Tuning a minibinder against eIF1b

The target is eukaryotic translation initiation factor 1b (eIF1b), isoform X2.

Target sequence: MSTIQNLQSFGTEDYIHIRIQQRNGRKTLTTVQGIADDYDKKKLVKAFKKKFACNGTVIEHPEYGEVIQLQGDQRKNICQFLLEVGIVKEEQLKVHGF

Starting binder, an 85-residue minibinder: NRVVRRLKAEVREMGEDNIEILEDLLAAGSSAAKIREKYEDGVEFMEDKIGQKIANLSAGEQAAVRAEIEKAKAEMKAALERLLQ

A model of the two together, with the target as the first chain:
Amino acid sequence: MSTIQNLQSFGTEDYIHIRIQQRNGRKTLTTVQGIADDYDKKKLVKAFKKKFACNGTVIEHPEYGEVIQLQGDQRKNICQFLLEVGIVKEEQLKVHGF
Amino acid sequence: NRVVRRLKAEVREMGEDNIEILEDLLAAGSSAAKIREKYEDGVEFMEDKIGQKIANLSAGEQAAVRAEIEKAKAEMKAALERLLQ
């Protein structure tokens, strides 16, 4: 019988955050923040655009660095893609604005 | 001007990607109304995101990139009209 250890969460700075924004009469954007710098974000955006039939770009954020922005609500699509290709584990992913 | 050339290239890429999106929607059997909506959303996205990227450039640099935006919009409009005739 093993003793259950109390382990606090680690690396909150290691999350990938996926957020939705609504502007100008319901024009929705999806933002992906926190993808590690060793990934080619331009290639990721290209794959997202093709697979999700949307436009997208990389924007510089003064606090978060490079973030990906996609046209439309792509939260479900991005989560599926990132988990399938192994860029994140489920516990590293935070989806906001459910 | 290297910044301007890079941003112009991005504008052209966005325009080409927008056209490809419309072509794919037509091939998938989407309605004309859906295709027009996606066209409008794509123009708005391009103007918004490129506008953010040029905001701190000189007036001349902004004008050069905005001229490229107008070219891309004209190409997108021509593609929309061709696809929906």

Nothing here is measured in a lab: all structures and binding effects are computational predictions.

Q: Is the binder's M14Q mutant predicted to bind less well than its parent, the starting design?

A: Yes, far less well. M14, in the binder's first helix, rests against target T57 and makes a backbone hydrogen bond to target N55. With glutamine there, the complex cannot be modelled with confidence. This arrangement may depend on methionine's nonpolar contact. The parent stays.

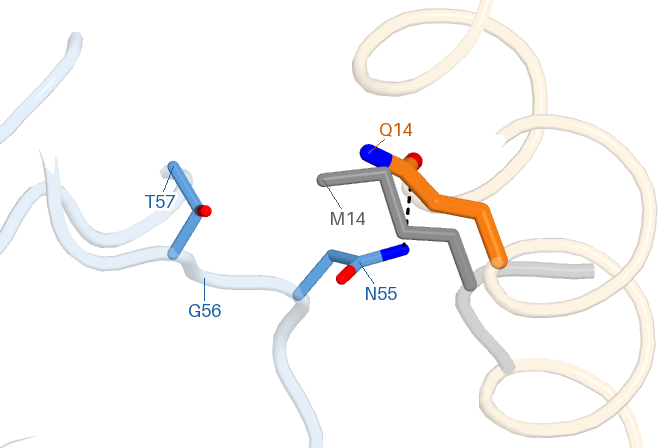
M14Q near target N55, G56 and T57, with the old side chain gray, the new one orange and target residues blue. These views use one predicted model apiece and draw its polar contacts as dashes; the text goes by what most predictions agree on, which may be fewer bonds.

Q: Does F45H compromise predicted recognition of the target?

A: Yes, severely. F45, in the binder's second helix, lies against target L29, N55, G56, L70 and Q71. Histidine keeps a ring but is smaller and more polar, and the mutant finds no reliable binding position. The patch probably needs a larger hydrophobic surface, and F45 is kept.

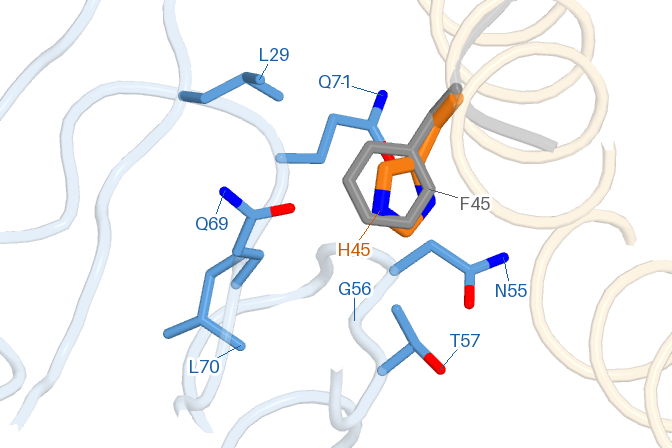
F45H laid onto the parent's pose, with target L29, N55, G56, L70 and Q71.

Q: What is the predicted consequence of I21Q/D41K for target engagement?

A: Probably much weaker engagement. I21, in the first helix, touches target A53 and C54, while D41, in the second, forms a salt bridge with target K27. The mutant makes a hydrophobic contact polar and puts one lysine opposite another. Either could explain why no convincing complex emerges, and neither is kept.

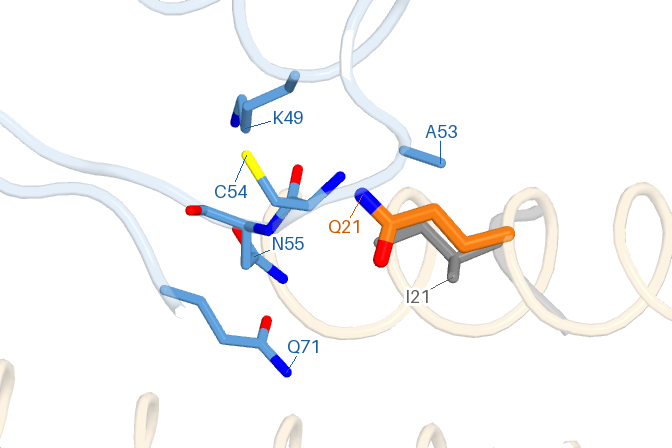
I21Q laid onto the parent's pose, with target K49, A53, C54 and N55.

Q: I'm curious whether E10K/E13A leaves the target bound more firmly in the models.

A: No, much less firmly. In the first helix, E10 hydrogen bonds to target T57 and E13 pairs with target K49. Without them, the binder's placement becomes uncertain. Removing two acids and adding a lysine plausibly suits this lysine-rich surface poorly, though the two effects cannot be separated. Both are dropped.

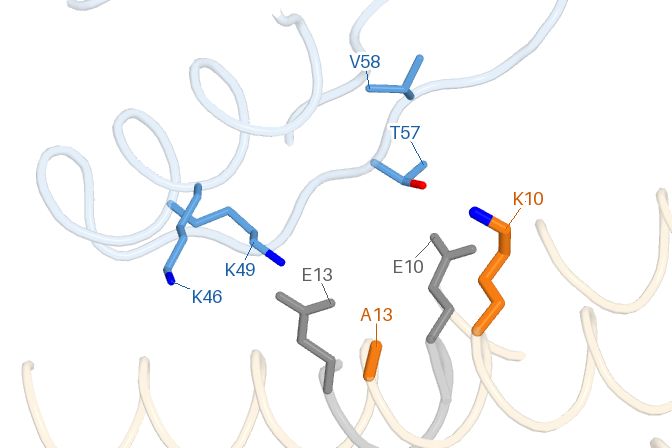
E10K/E13A near target K46, K49, T57 and V58.

Q: Would ordering E20D be expected to give me a better binder?

A: No, a roughly equivalent one by prediction. E20, in the first helix, only grazes target K50, and the shorter aspartate makes no consistent contact. The charge is preserved and there seems to be little to lose, so the parent stays.

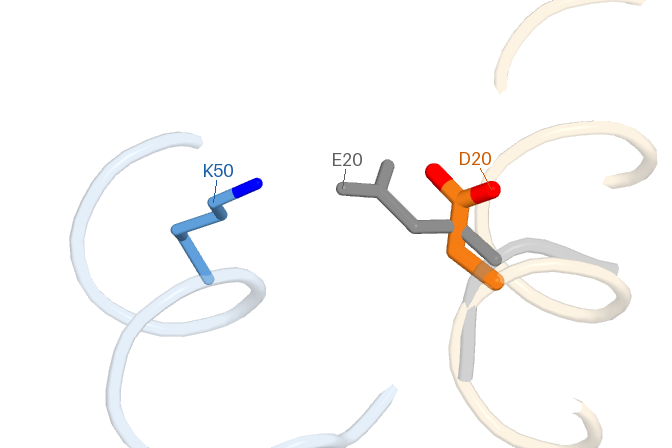
E20D beside target K50.

Q: Tell me if E10I compromises predicted binding.

A: Yes, badly. Isoleucine cannot make the side-chain hydrogen bond that E10 offers target T57, and the complex no longer takes a dependable shape. This time E10 changes alone, which suggests that its hydrogen bond, its charge or both matter. E10 is retained.

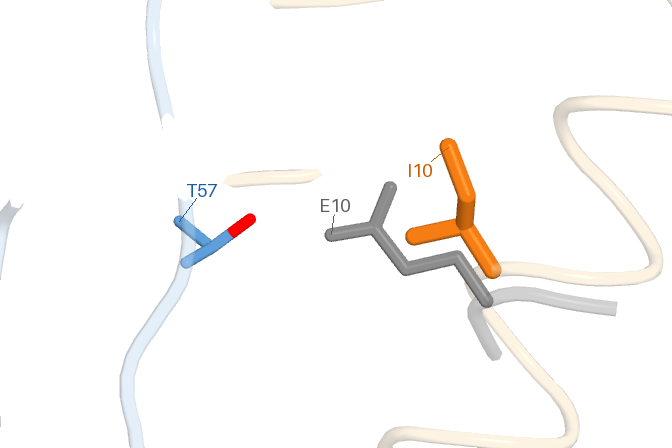
E10I beside target T57.

Q: Is the Q52N mutant predicted to bind less well than the parent?

A: Yes, less well. Q52, in the second helix, brushes target I59 and Q69, while the shorter asparagine holds no lasting contact. The binder's K49 and K53 also lose their packing against target I59. The longer side chain may help keep this edge of the interface seated, and it stays.

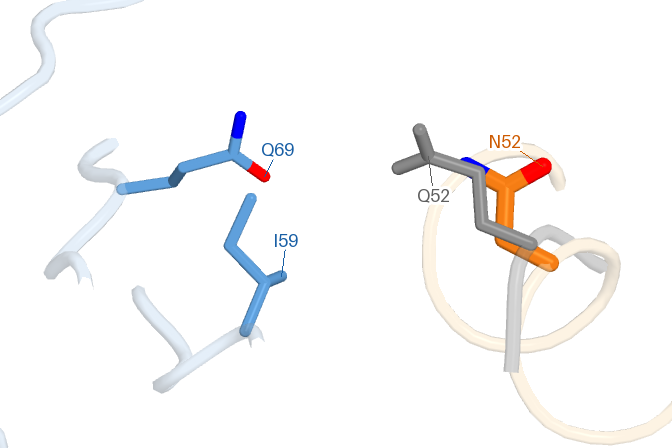
Q52N near target I59 and Q69.

Q: Does E20F compromise recognition in the predictions?

A: Yes, greatly. The mutant cannot be placed reliably on the target, a result that E20's faint contact with target K50 does not explain. Since aspartate is tolerated here, the trouble may be the lost charge or the bulky ring. E20F is set aside.

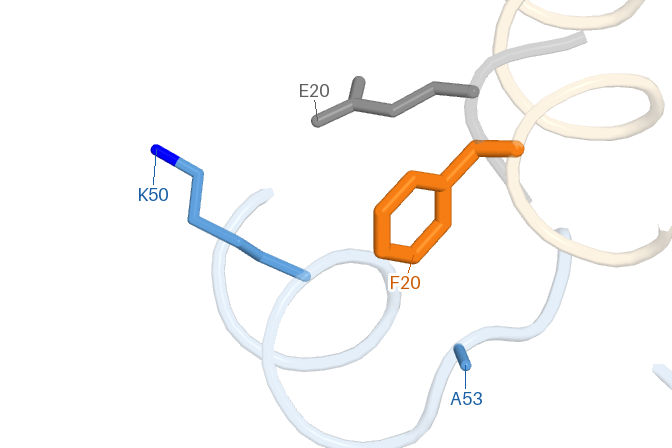
E20F near target K50 and A53.

Q: What is K38F/D41N expected to do to target engagement?

A: Probably strengthen it. Both positions are in the second helix. K38 hardly reaches target A53 and Q71, whereas F38 settles against target A53, C54 and N55. N41 trades the salt bridge with target K27 for a hydrogen bond and adds a backbone hydrogen bond to target Q71.

The binder also shifts. Its D17 and E20 gain salt bridges with target K46, and I21 now leans on target K49 and leaves C54. Binder M14 and N18 lose their hydrogen bonds to target N55. A ring covering a small uncharged patch and better pairing of charges are both plausible benefits, but neither substitution can take the credit alone. This mutant becomes the parent.

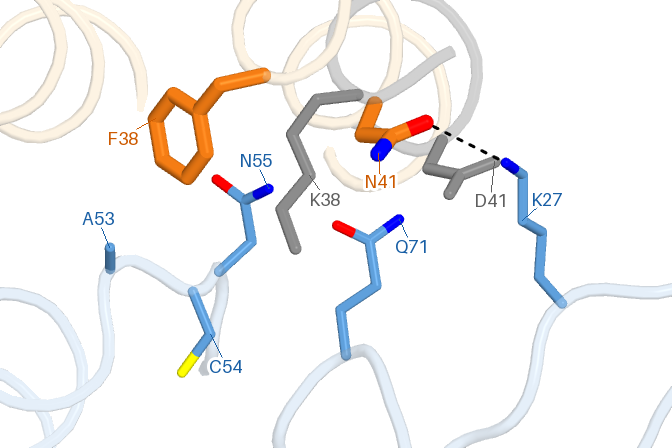
K38F/D41N with target K27, A53, C54, N55 and Q71.

Q: I'd like to know whether D24R/L25I is predicted to hold the target more firmly than the new parent does.

A: No, far less firmly. In the first helix, D24 forms a salt bridge with target K50, which arginine replaces with a hydrogen bond to that lysine's backbone. L25 only skims target A53, and isoleucine has no persistent contact.

The binder moves again and regains some earlier contacts, including M14 with target N55 and I21 with target C54. However, D17 and E20 lose their salt bridges to target K46. The lost charge pairs likely outweigh the gains, though L25I may contribute too. Neither substitution is kept.

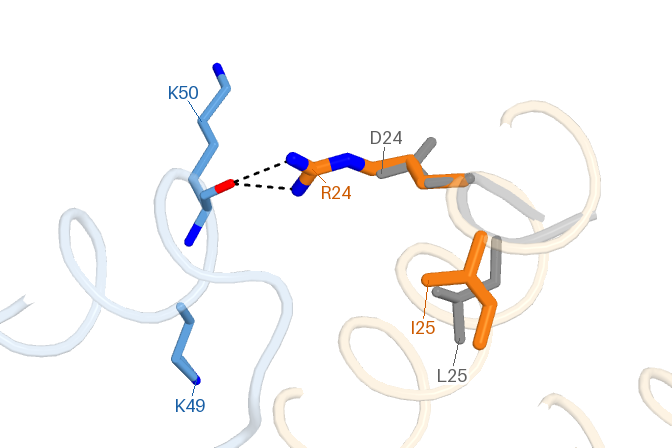
D24R/L25I near target K49 and K50, with the old binder laid onto the new pose.

Q: Would ordering M14Q on the K38F/D41N parent be expected to give me a better binder?

A: Yes, the prediction is a better binder. In this parent, M14 still touches target T57 but has already lost its bond to target N55. Glutamine makes a hydrogen bond to the backbone of target G56, something methionine's side chain is poorly equipped to do.

The same substitution does much worse in the starting design, so the shifted pose probably brings a partner within reach of the amide. A substitution's value can depend on the rest of the binder. M14Q joins K38F/D41N in the parent.

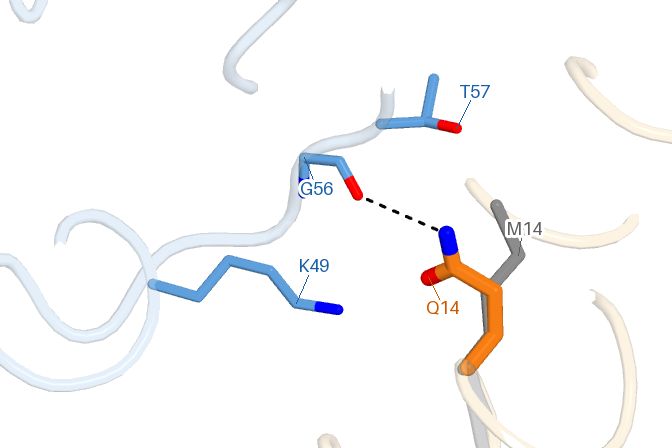
M14Q near target K49, G56 and T57.

Q: Tell me if E13W compromises binding in the models.

A: Yes, heavily. E13 now forms a salt bridge with target K42. Tryptophan removes the charge and adds a great deal of bulk, and no trustworthy complex results. An acid appears to suit this spot much better, and E13 stays.

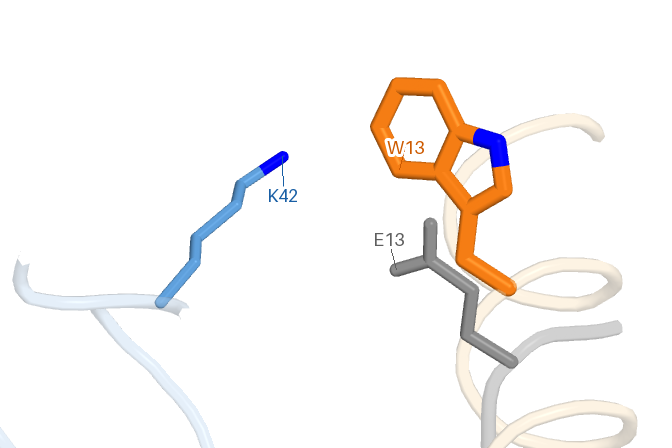
E13W beside target K42.

Q: Is the E10Y/F38N mutant expected to bind less well than the parent?

A: Yes, much less well. The substitutions replace the glutamate that bonds to target T57 and the ring that covers target A53, C54 and N55, leaving the binding position unresolved. Position 10 has already proved sensitive, so this does not establish how much F38 matters. Both are discarded.

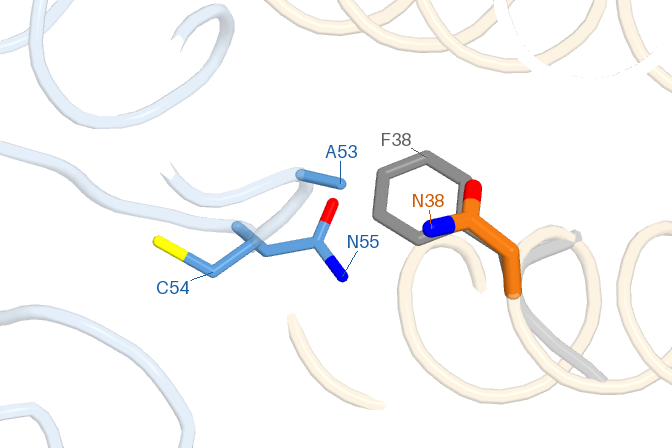
F38N laid onto the parent's pose, with target A53, C54 and N55.

Q: Does I21V compromise predicted recognition?

A: Yes, and by a wide margin. I21 lies against target K49, K50 and A53. Valine, one carbon smaller, keeps the two lysines but no longer reaches A53. Binder D17 also loses its packing and salt bridge with target K49, while N18 gains hydrogen bonds to target K49 and N55. Isoleucine's extra reach seems to help seat the helix, and it is retained.

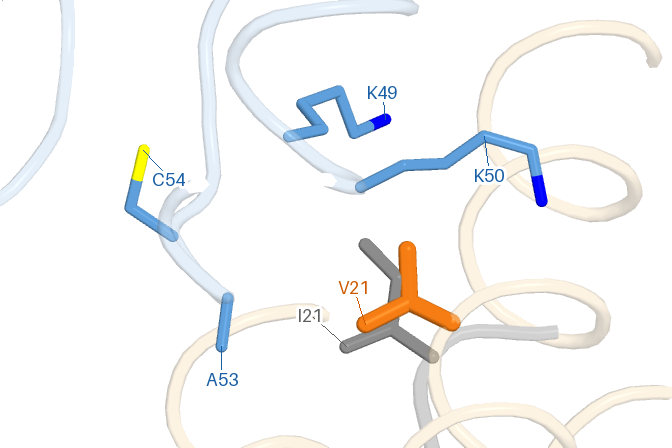
I21V with target K49, K50, A53 and C54.

Q: What is the predicted effect of E13K/N18D on target engagement?

A: Probably far weaker engagement. E13K puts a positive charge where the binder pairs with target K42, and N18D adds an acid at a first-helix position that only just meets target N55. The modelled complex is unreliable. Repulsion from target K42 would fit the other results at position 13, but N18D is not tested alone. The parent is unchanged.

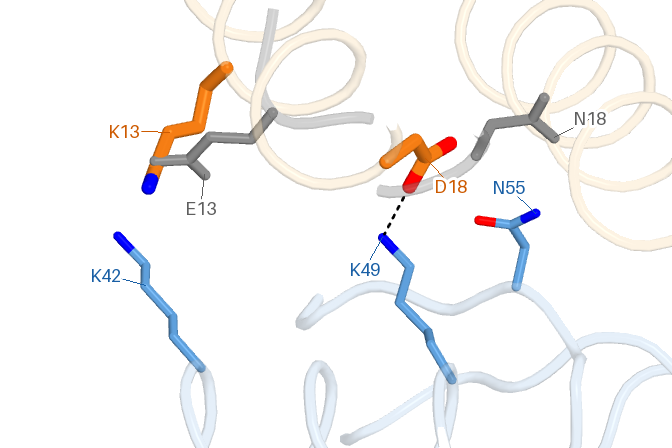
E13K/N18D near target K42, K49 and N55.

Q: I'm curious whether F38Y/F45L gives a firmer predicted hold on the target.

A: No, a much looser one. F38 covers target A53, C54 and N55, and F45 spans target L29, N55, G56, T57 and Q71. With a hydroxyl added to one ring and the other ring removed, no clear binding mode remains. As with F45H, losing phenylalanine at 45 may be enough, although the tyrosine could also hurt. Both phenylalanines stay.

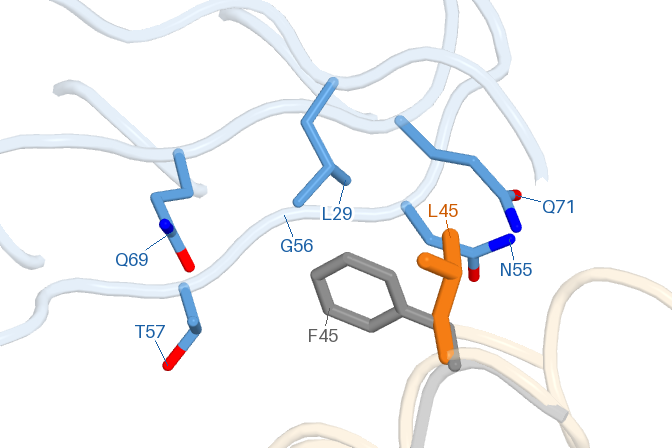
F45L laid onto the parent's pose, with target L29, N55, G56, T57 and Q71.

Q: Would ordering D17E/I21A be expected to improve on the binder I have?

A: No, it is predicted to be far worse. D17, in the first helix, nestles against target K46 and K49 and forms salt bridges with both, while I21 contacts target K49, K50 and A53. The mutant has no well-defined position on the target. Given the result with valine, the still smaller alanine is a likely cause, leaving the effect of D17E unknown. Neither is carried forward.

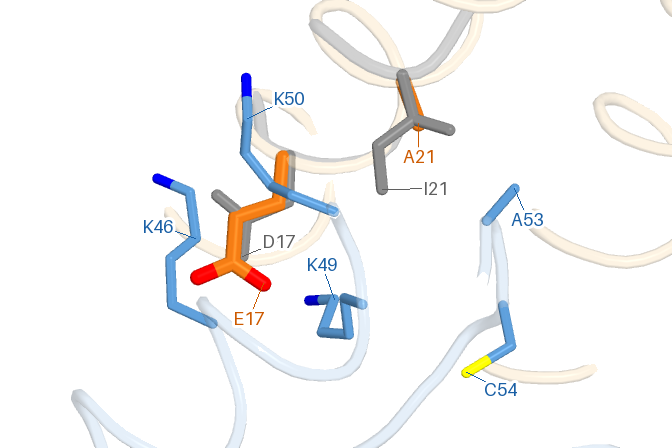
D17E/I21A laid onto the parent's pose, with target K46, K49, K50, A53 and C54.

The best design overall is M14Q/K38F/D41N, which has a confidently modelled interface and is predicted to bind far better than the starting design.

Final sequence: NRVVRRLKAEVREQGEDNIEILEDLLAAGSSAAKIREFYENGVEFMEDKIGQKIANLSAGEQAAVRAEIEKAKAEMKAALERLLQ

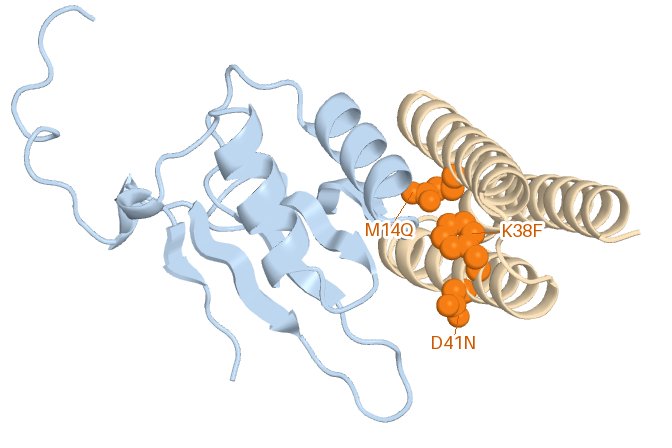
The final complex, with the target pale blue, the binder pale orange and the side chains that differ from the start as orange spheres.

For this target, the predictions favor acids along the binder's first helix, facing a row of lysines. E13 pairs with target K42, D17 with K46 and K49, E20 with K46 and K50, and D24 with K50. On the second helix, D48 adds salt bridges to target R23 and R26, though no mutant tests it.

They also favor well-fitted hydrophobic side chains: isoleucine at 21 reaching target A53, phenylalanine at 45 over target L29, N55 to T57 and Q71, and phenylalanine at 38 over target A53 to N55. The evidence for F38 comes only from double mutants, including its arrival with N41.

Hydrogen bonds complete the modelled interface. Binder E10 bonds to target T57, binder K49 to target Q69 and binder K53 to the backbone of target V58. Q14 bonds to the backbone of target G56, but is favored only once K38F/D41N is in place.

The predictions argue against replacing the first helix's acids with basic or bulky hydrophobic residues, making positions 21 or 45 smaller or more polar, and shortening Q52.